# Minibinder mutations at the helical face of a bacterial core-binding domain

The target is a bacterial protein containing a core-binding (CB) domain, and the sequence used here may represent only one domain of it.

Target sequence: MSPTELERYHRLYELHLTNLTLQGKRPATIDAYSRAVRRISEFFDRSPDTLSTTDLKNFFASLISTHSWSTVKLDRSGLQFFYCHTLNY

Starting minibinder, 92 residues: NFKKKEILKALEELLKKLEEFIKDPSKKNHEEFLKAIRDILEDYEDDITDDQVEMLENILWVFEDDKNMPMKVMKRVYELFEEMYEEVKKAN

Predicted starting complex, target first:
Amino acid sequence: MSPTELERYHRLYELHLTNLTLQGKRPATIDAYSRAVRRISEFFDRSPDTLSTTDLKNFFASLISTHSWSTVKLDRSGLQFFYCHTLNY
Amino acid sequence: NFKKKEILKALEELLKKLEEFIKDPSKKNHEEFLKAIRDILEDYEDDITDDQVEMLENILWVFEDDKNMPMKVMKRVYELFEEMYEEVKKAN
Repeated sequence: MSPTELERYHRLYELHLTNLTLQGKRPATIDAYSRAVRRISEFFDRSPDTLSTTDLKNFFASLISTHSWSTVKLDRSGLQFFYCHTLNY
Repeated sequence: NFKKKEILKALEELLKKLEEFIKDPSKKNHEEFLKAIRDILEDYEDDITDDQVEMLENILWVFEDDKNMPMKVMKRVYELFEEMYEEVKKAN
């Protein structure tokens, strides 16, 4: 990840945390939804705002094969929150 | 649940369609697999748990673009459907 992309990623990540707090999410939910964003970013070595729908589908196909359904469900919820409230998609 | 037998039959059909798609990943078998998922959601969304609905919706979303899925992913999805079958079978 380039220095410019990394800086943008960190800004979006902090905004994600702020949005979770402002919506009154419990600490465990904040942890899970934050981990979702970190996991997908690490999977691609990219900021999640740069990912296509196809990238997201590939990530979830991999997650299904490597993690419990509970983890897949939490990551889905966390990423839906991020895209909806932080990227306004 | 009065619809339990219907849901179990629909899940058996879903497992059969996934097996056929795994053996032969044709456009036809792909579409029949997706239809089997959609039929359960359409007919029984109110009769299964929210977790089960979310699982079916996620798998539908992942598979709907007709991509060659790795065998590892397909086998895991089969296991998830078997788990759902047992959950429905045990439900009161």

The site is helical. It combines the nonpolar target residues L56, F60, A61, I64, W69 and V72 with the basic K57, K73 and R76 and the polar T53, N58, S65 and T66. The binder faces it with helices 3 and 4 and the loop between them.

All structures and binding outcomes are computed predictions, with no affinity measurements behind them. Each candidate is made from, and compared with, the best design so far, called the incumbent. Target residues are always labelled as such; all others belong to the binder.

## Helix 4 and its neighbours

The first candidate carries R76->M in helix 4, where the arginine lies against target I64 and S65. The mutation is predicted to make the binder far less sticky toward the target. No reliable bound arrangement emerges, so there are no new contacts to interpret. Methionine keeps a long side chain but drops the charge, and why this fares so badly is unclear.

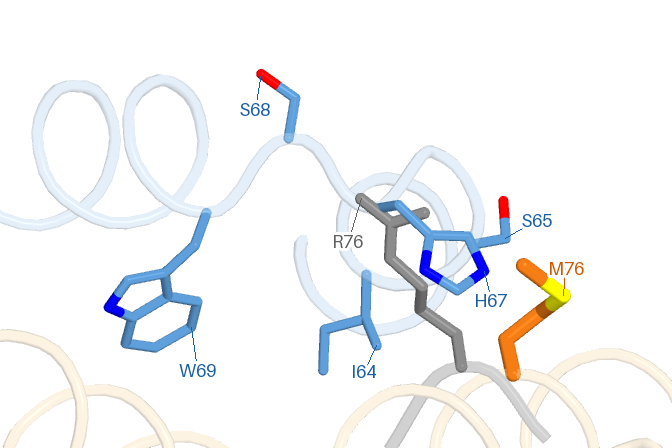
R76->M near target I64, S65 and W69, with the old side chain gray, the new one orange and target residues blue. Here and below, any dashes link polar atoms that lie close in one sampled model; the discussion ignores those that don't recur across predictions.

The next candidate combines D24->P, M55->R and R76->G. D24 is a loop residue with no lasting target contact, M55 in helix 3 rests on target W69, and R76 meets target I64 and S65. With these in place, the target is predicted to be engaged about as well as by the incumbent, which stays. R55 still rests on target W69, G76 only grazes target I64, and P24 makes no lasting contact. L80 settles against target I64, while M69 leaves target A61. Arginine at 76 thus appears dispensable in this combination, perhaps because L80 compensates.

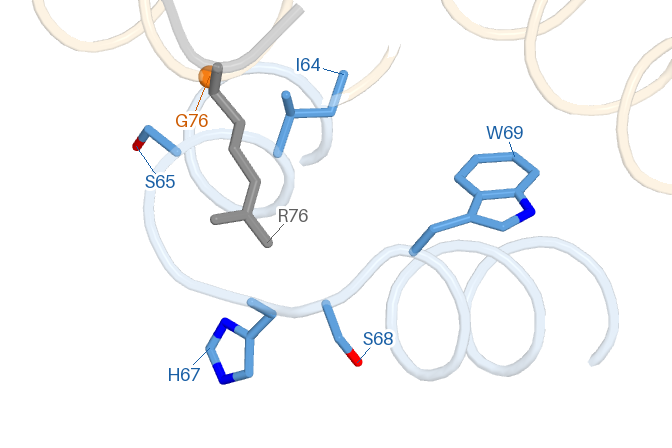
R76->G beside target I64, S65 and W69.

V62->E, K72->R and R76->Q alter residues that touch target A61, target S65, and target I64 and S65, respectively. This variant should bind far less tightly than the incumbent. The model cannot place it on the target with confidence. A carboxylate against the methyl group of target A61 would plausibly be costly, although any of the three mutations could be responsible.

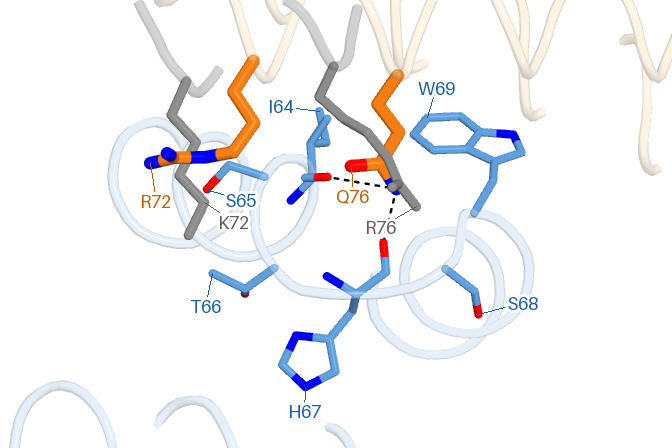
R76->Q and K72->R near target I64, S65 and T66.

## Contacts around target W69 and A61

Another candidate joins D51->W, M69->D and L80->Q. D51 in helix 3 hydrogen-bonds to target W69 and forms a salt bridge with target K73. The loop residue M69 covers target A61, and L80 in helix 4 brushes target I64 and W69. The binder bearing these mutations is predicted to engage the target far less tightly than the incumbent does. Its binding mode is unresolved. Removing a paired charge while making two nonpolar positions polar offers several possible causes.

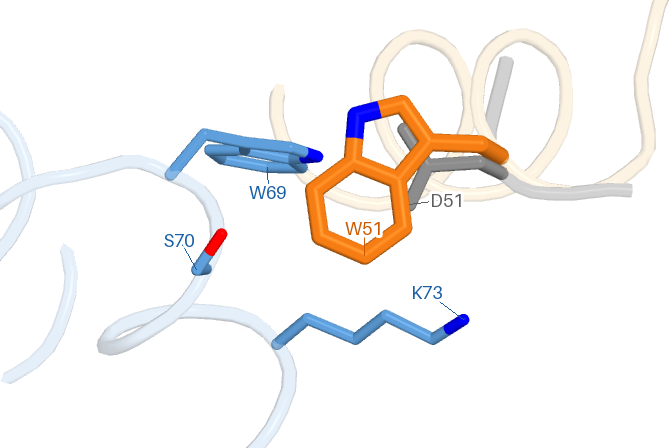
D51->W near target W69, S70 and K73.

V62->W replaces a helix 3 valine that sits against target A61. In the prediction, it renders the binder much less sticky, and no dependable complex is obtained. Tryptophan is hydrophobic like valine but far larger, so the likely problem is lack of room where the helices approach closely.

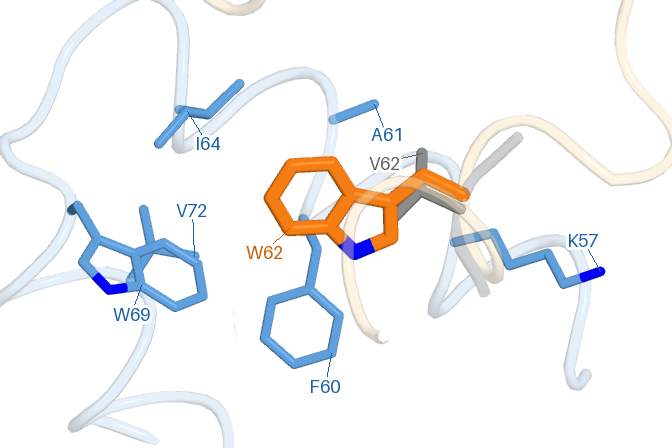
V62->W among target F60, A61 and I64.

L80->M changes the leucine that lightly touches target I64 and W69. With methionine in place, the target is predicted to be engaged better, and this candidate becomes the incumbent. M80 now packs against target W69. Its longer, unbranched side chain probably reaches the indole ring more easily, and sulfur pairs well with aromatic surfaces.

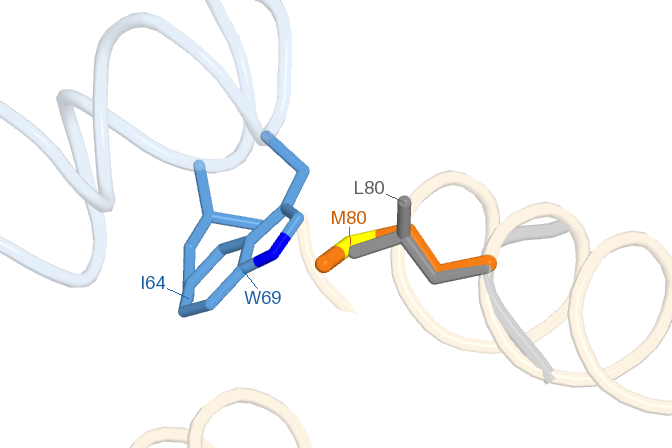
L80->M beside target I64 and W69.

M55->L, N58->D and M80->I alter residues that all lie against target W69; N58, in helix 3, also contacts target R76. The variant should bind far less tightly than the incumbent. L55 stays on target W69, but D58 leaves the ring and forms a salt bridge with target R76, and I80 merely grazes target I64. The hydrogen bond from D51 to target W69 and the contact of V62 with target A61 also disappear. The new ion pair seems a poor exchange for the lost packing.

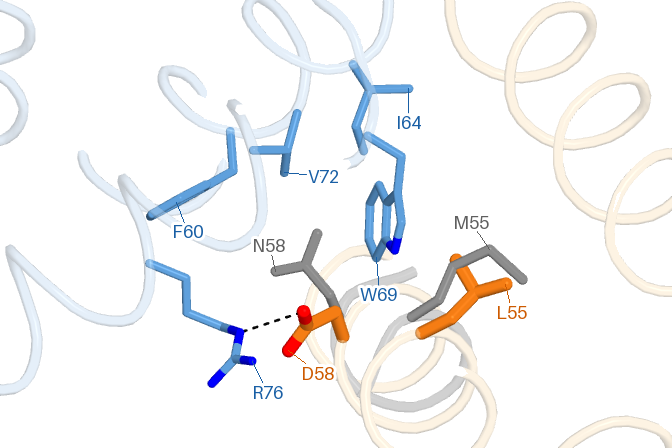
N58->D and M55->L near target F60, W69 and R76.

## Margins of the interface

L15->I lies in helix 1, without steady target contact, and is paired with V77->A in helix 4, where the valine just reaches target I64. The binder bearing both is predicted to engage the target less tightly than the incumbent does. Neither new residue holds a target contact, and M69 slips off target A61. Either mutation may disturb the internal packing that positions the binding helices.

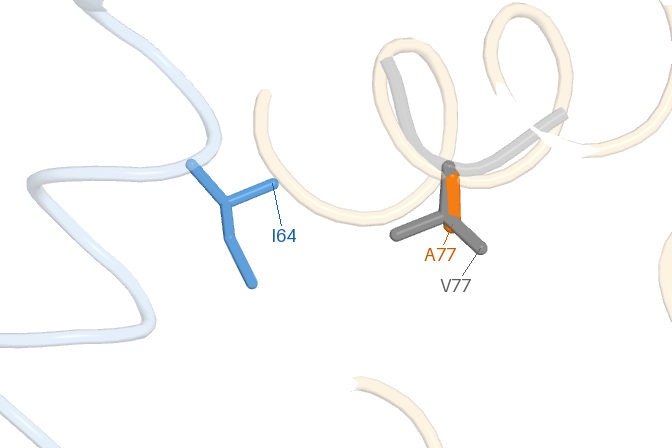
V77->A near target I64.

D51->P and E64->N affect opposite ends of helix 3. D51 bonds with target W69 and K73, and E64 forms a salt bridge with target K57. Together the mutations are predicted to render the binder far less sticky. No trustworthy docked structure results. Both remove an acid that faces a target lysine, and proline may also constrain the backbone, but these effects cannot be separated.

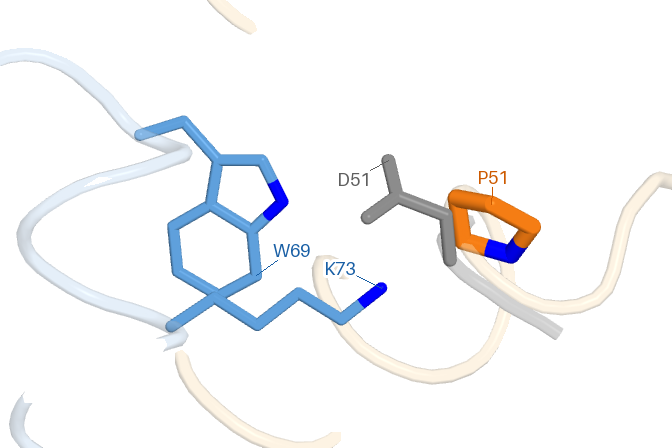
D51->P beside target W69 and K73.

D46->K in helix 2 and D66->N in the loop after helix 3 replace aspartates with no persistent target contact. With the pair in place, the target is predicted to be engaged better, and both mutations pass into the incumbent. K46 stays clear of the target, and N66 only skims target N58. These contacts explain little, though reduced charge repulsion within the binder might contribute.

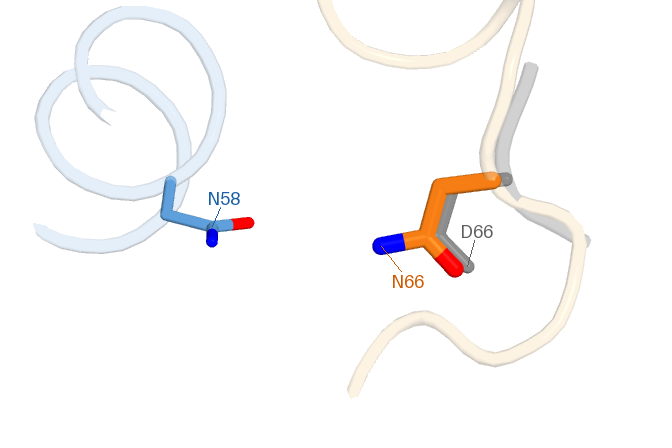
D66->N near target N58.

## The aromatic patch and the supporting scaffold

M55->R, N58->L and R76->G are combined next. M55 rests on target W69, N58 on target W69 and R76, and the binder's own R76 on target I64 and S65. This variant should bind more tightly than the incumbent, and it takes over.

L58 packs against target F60 and W69, R55 keeps the contact with target W69, and G76 barely reaches target I64. D51 and E54 gain packing on target W69, and I59 on target I64. In exchange, E54 loses a salt bridge with target K73 and M80 leaves target W69. Leucine suits this aromatic patch, and the other two mutations appeared earlier in a neutral candidate. L58 is therefore a plausible contributor, but it is not tested alone.

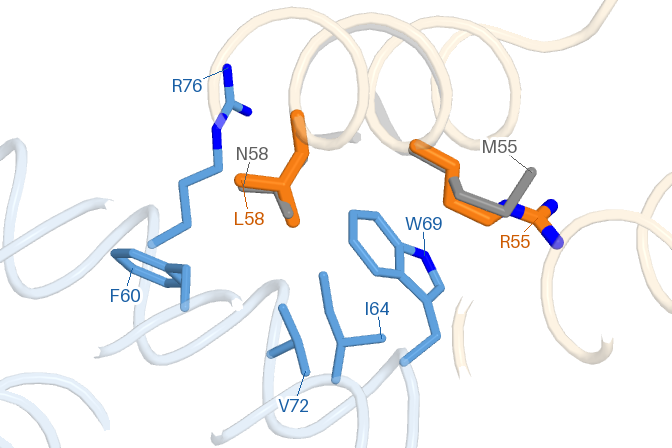
N58->L and M55->R near target F60, I64 and W69.

E32->D and D43->N change helix 2 residues that have no stable contact with the target. The binder bearing them is predicted to engage the target about as tightly as the incumbent does, and they are not kept. The new side chains also stay off the interface, which probably explains why these conservative changes matter little.

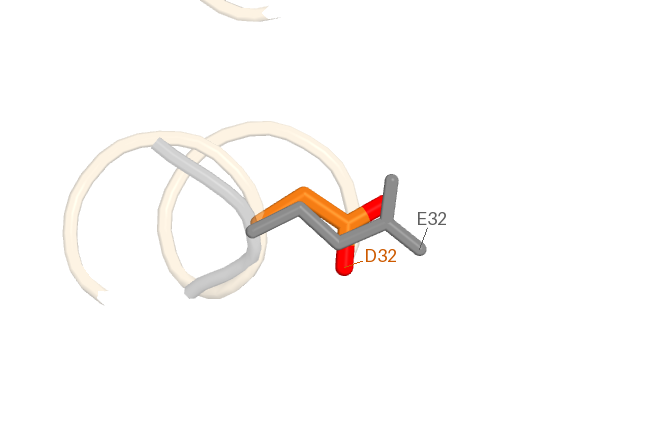
E32->D, with no target residue close enough to be drawn.

D51->Y is paired with V77->I. D51 packs against and hydrogen-bonds to target W69 while pairing with target K73, and V77 grazes target I64. The mutations are predicted to make the binder far less sticky. Y51 lies against target W69 and K73 but forms neither polar bond. I77 packs on target I64 as M80 loses it, and E54 trades target W69 for a salt bridge with target K73. Every candidate lacking D51 so far fares badly, which suggests that its carboxylate matters, although each carries other mutations too.

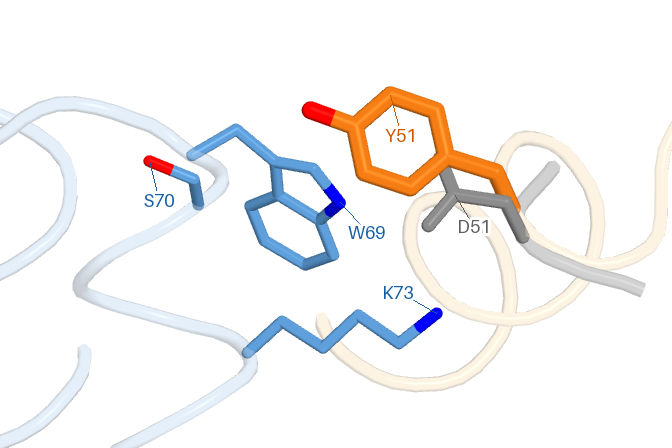
D51->Y near target W69, S70 and K73.

W61->Q replaces the helix 3 tryptophan that spreads across target L56, K57 and F60 and has a backbone hydrogen bond with target K57. With glutamine in place, the target is predicted to be engaged less well than by the incumbent. The backbone bond survives, Q61 adds a hydrogen bond to target R76, and M80 regains target W69, but the ring's packing is gone. Broad nonpolar coverage appears to be worth more here than the added polar bond.

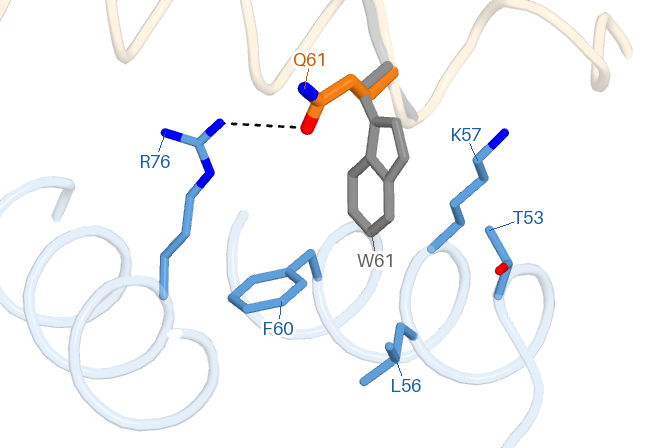
W61->Q near target L56, K57, F60 and R76.

P25->V and S26->T fall in a loop that makes no sustained target contact. The variant should bind about as well as the incumbent, which is retained. Neither replacement engages the target, consistent with a loop that has little influence on the binding face.

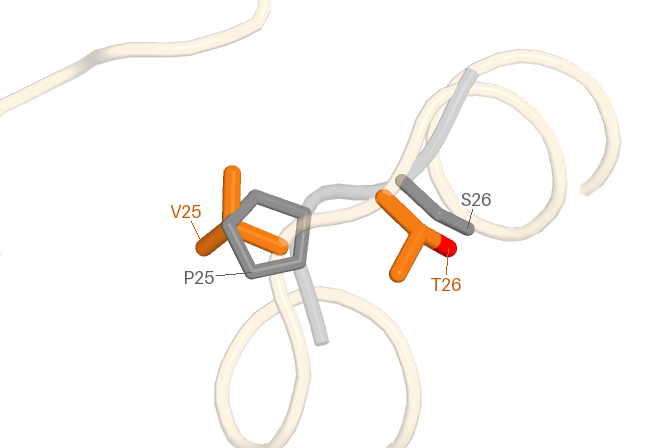
P25->V and S26->T, with no target residue near enough to be drawn.

## Packing against target F60 and I64

L58->Y changes the leucine lying against target F60 and W69. The binder bearing tyrosine is predicted to engage the target far less tightly than the incumbent does. Yet Y58 contacts target F60, I64, W69 and V72 and hydrogen-bonds to the backbone of target F60. V77 gains packing on target I64, while M80 loses it. The contacts alone do not explain the outcome; the larger ring may crowd the patch or bury its hydroxyl unfavorably.

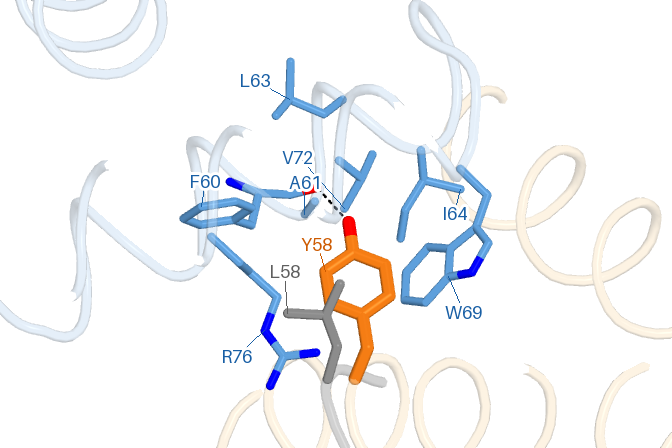
L58->Y among target F60, I64, W69 and V72.

M80->Q replaces the methionine that now packs on target I64. It is predicted to render the binder less sticky than the incumbent. Q80 only brushes target I64, H67 and W69, while E54 loses its packing on target W69 and I59 on target I64. Glutamine has a similar reach, so its polar amide is the probable mismatch with this nonpolar surface.

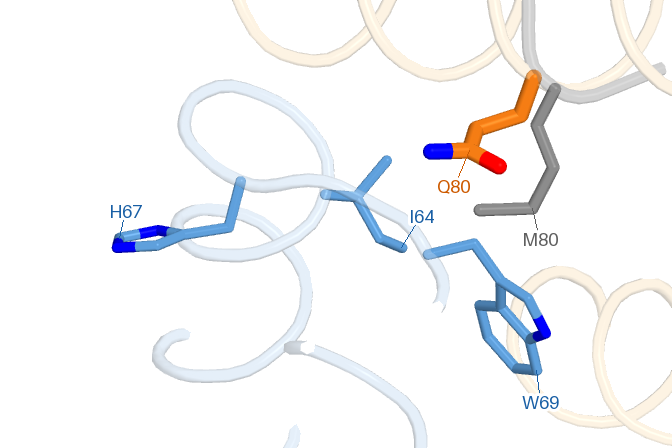
M80->Q near target I64, H67 and W69.

## The resulting interface

The best design carries D46->K, M55->R, N58->L, D66->N, R76->G and L80->M. It is predicted to bind far better than the starting design, and its interface is modelled with confidence.

Final sequence: NFKKKEILKALEELLKKLEEFIKDPSKKNHEEFLKAIRDILEDYEKDITDDQVERLELILWVFEDNKNMPMKVMKGVYEMFEEMYEEVKKAN

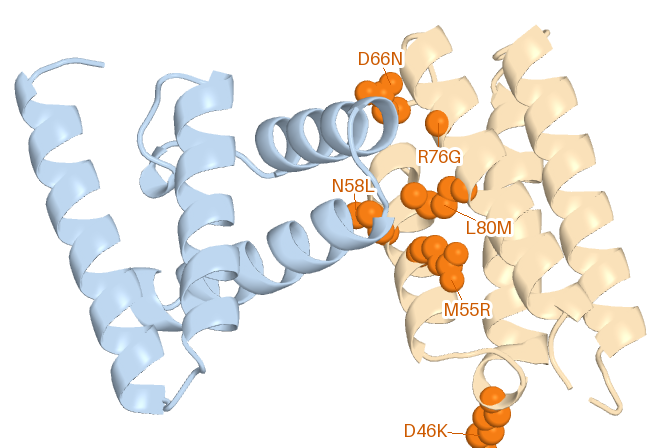
The whole final complex, with the target pale blue, the binder pale orange and side chains that differ from the start shown as orange spheres.

The predictions favor a closely fitted nonpolar centre. It has tryptophan at 61 across target L56, K57 and F60, leucine at 58 against target F60 and W69, and a compact valine at 62 on target A61. A flexible, nonpolar methionine at 80 joins I59 on target I64, while M69 and V73 help cover target A61 and K72 meets target S65.

At the edges, the favored designs keep acids opposite the target's lysines: D51 for target K73, and E64 and D65 for target K57. D51 also hydrogen-bonds to target W69, against which E54 and R55 pack. Position 76 accepts glycine in the combinations with R55, whereas methionine alone is strongly disfavored.

The predictions argue against tyrosine at 58, tryptophan at 62 and glutamine at 61 or 80, and less directly against replacing D51. Added contacts or polar bonds do not by themselves improve predicted binding, and side chains that match the size and polarity of the target surface are generally favored.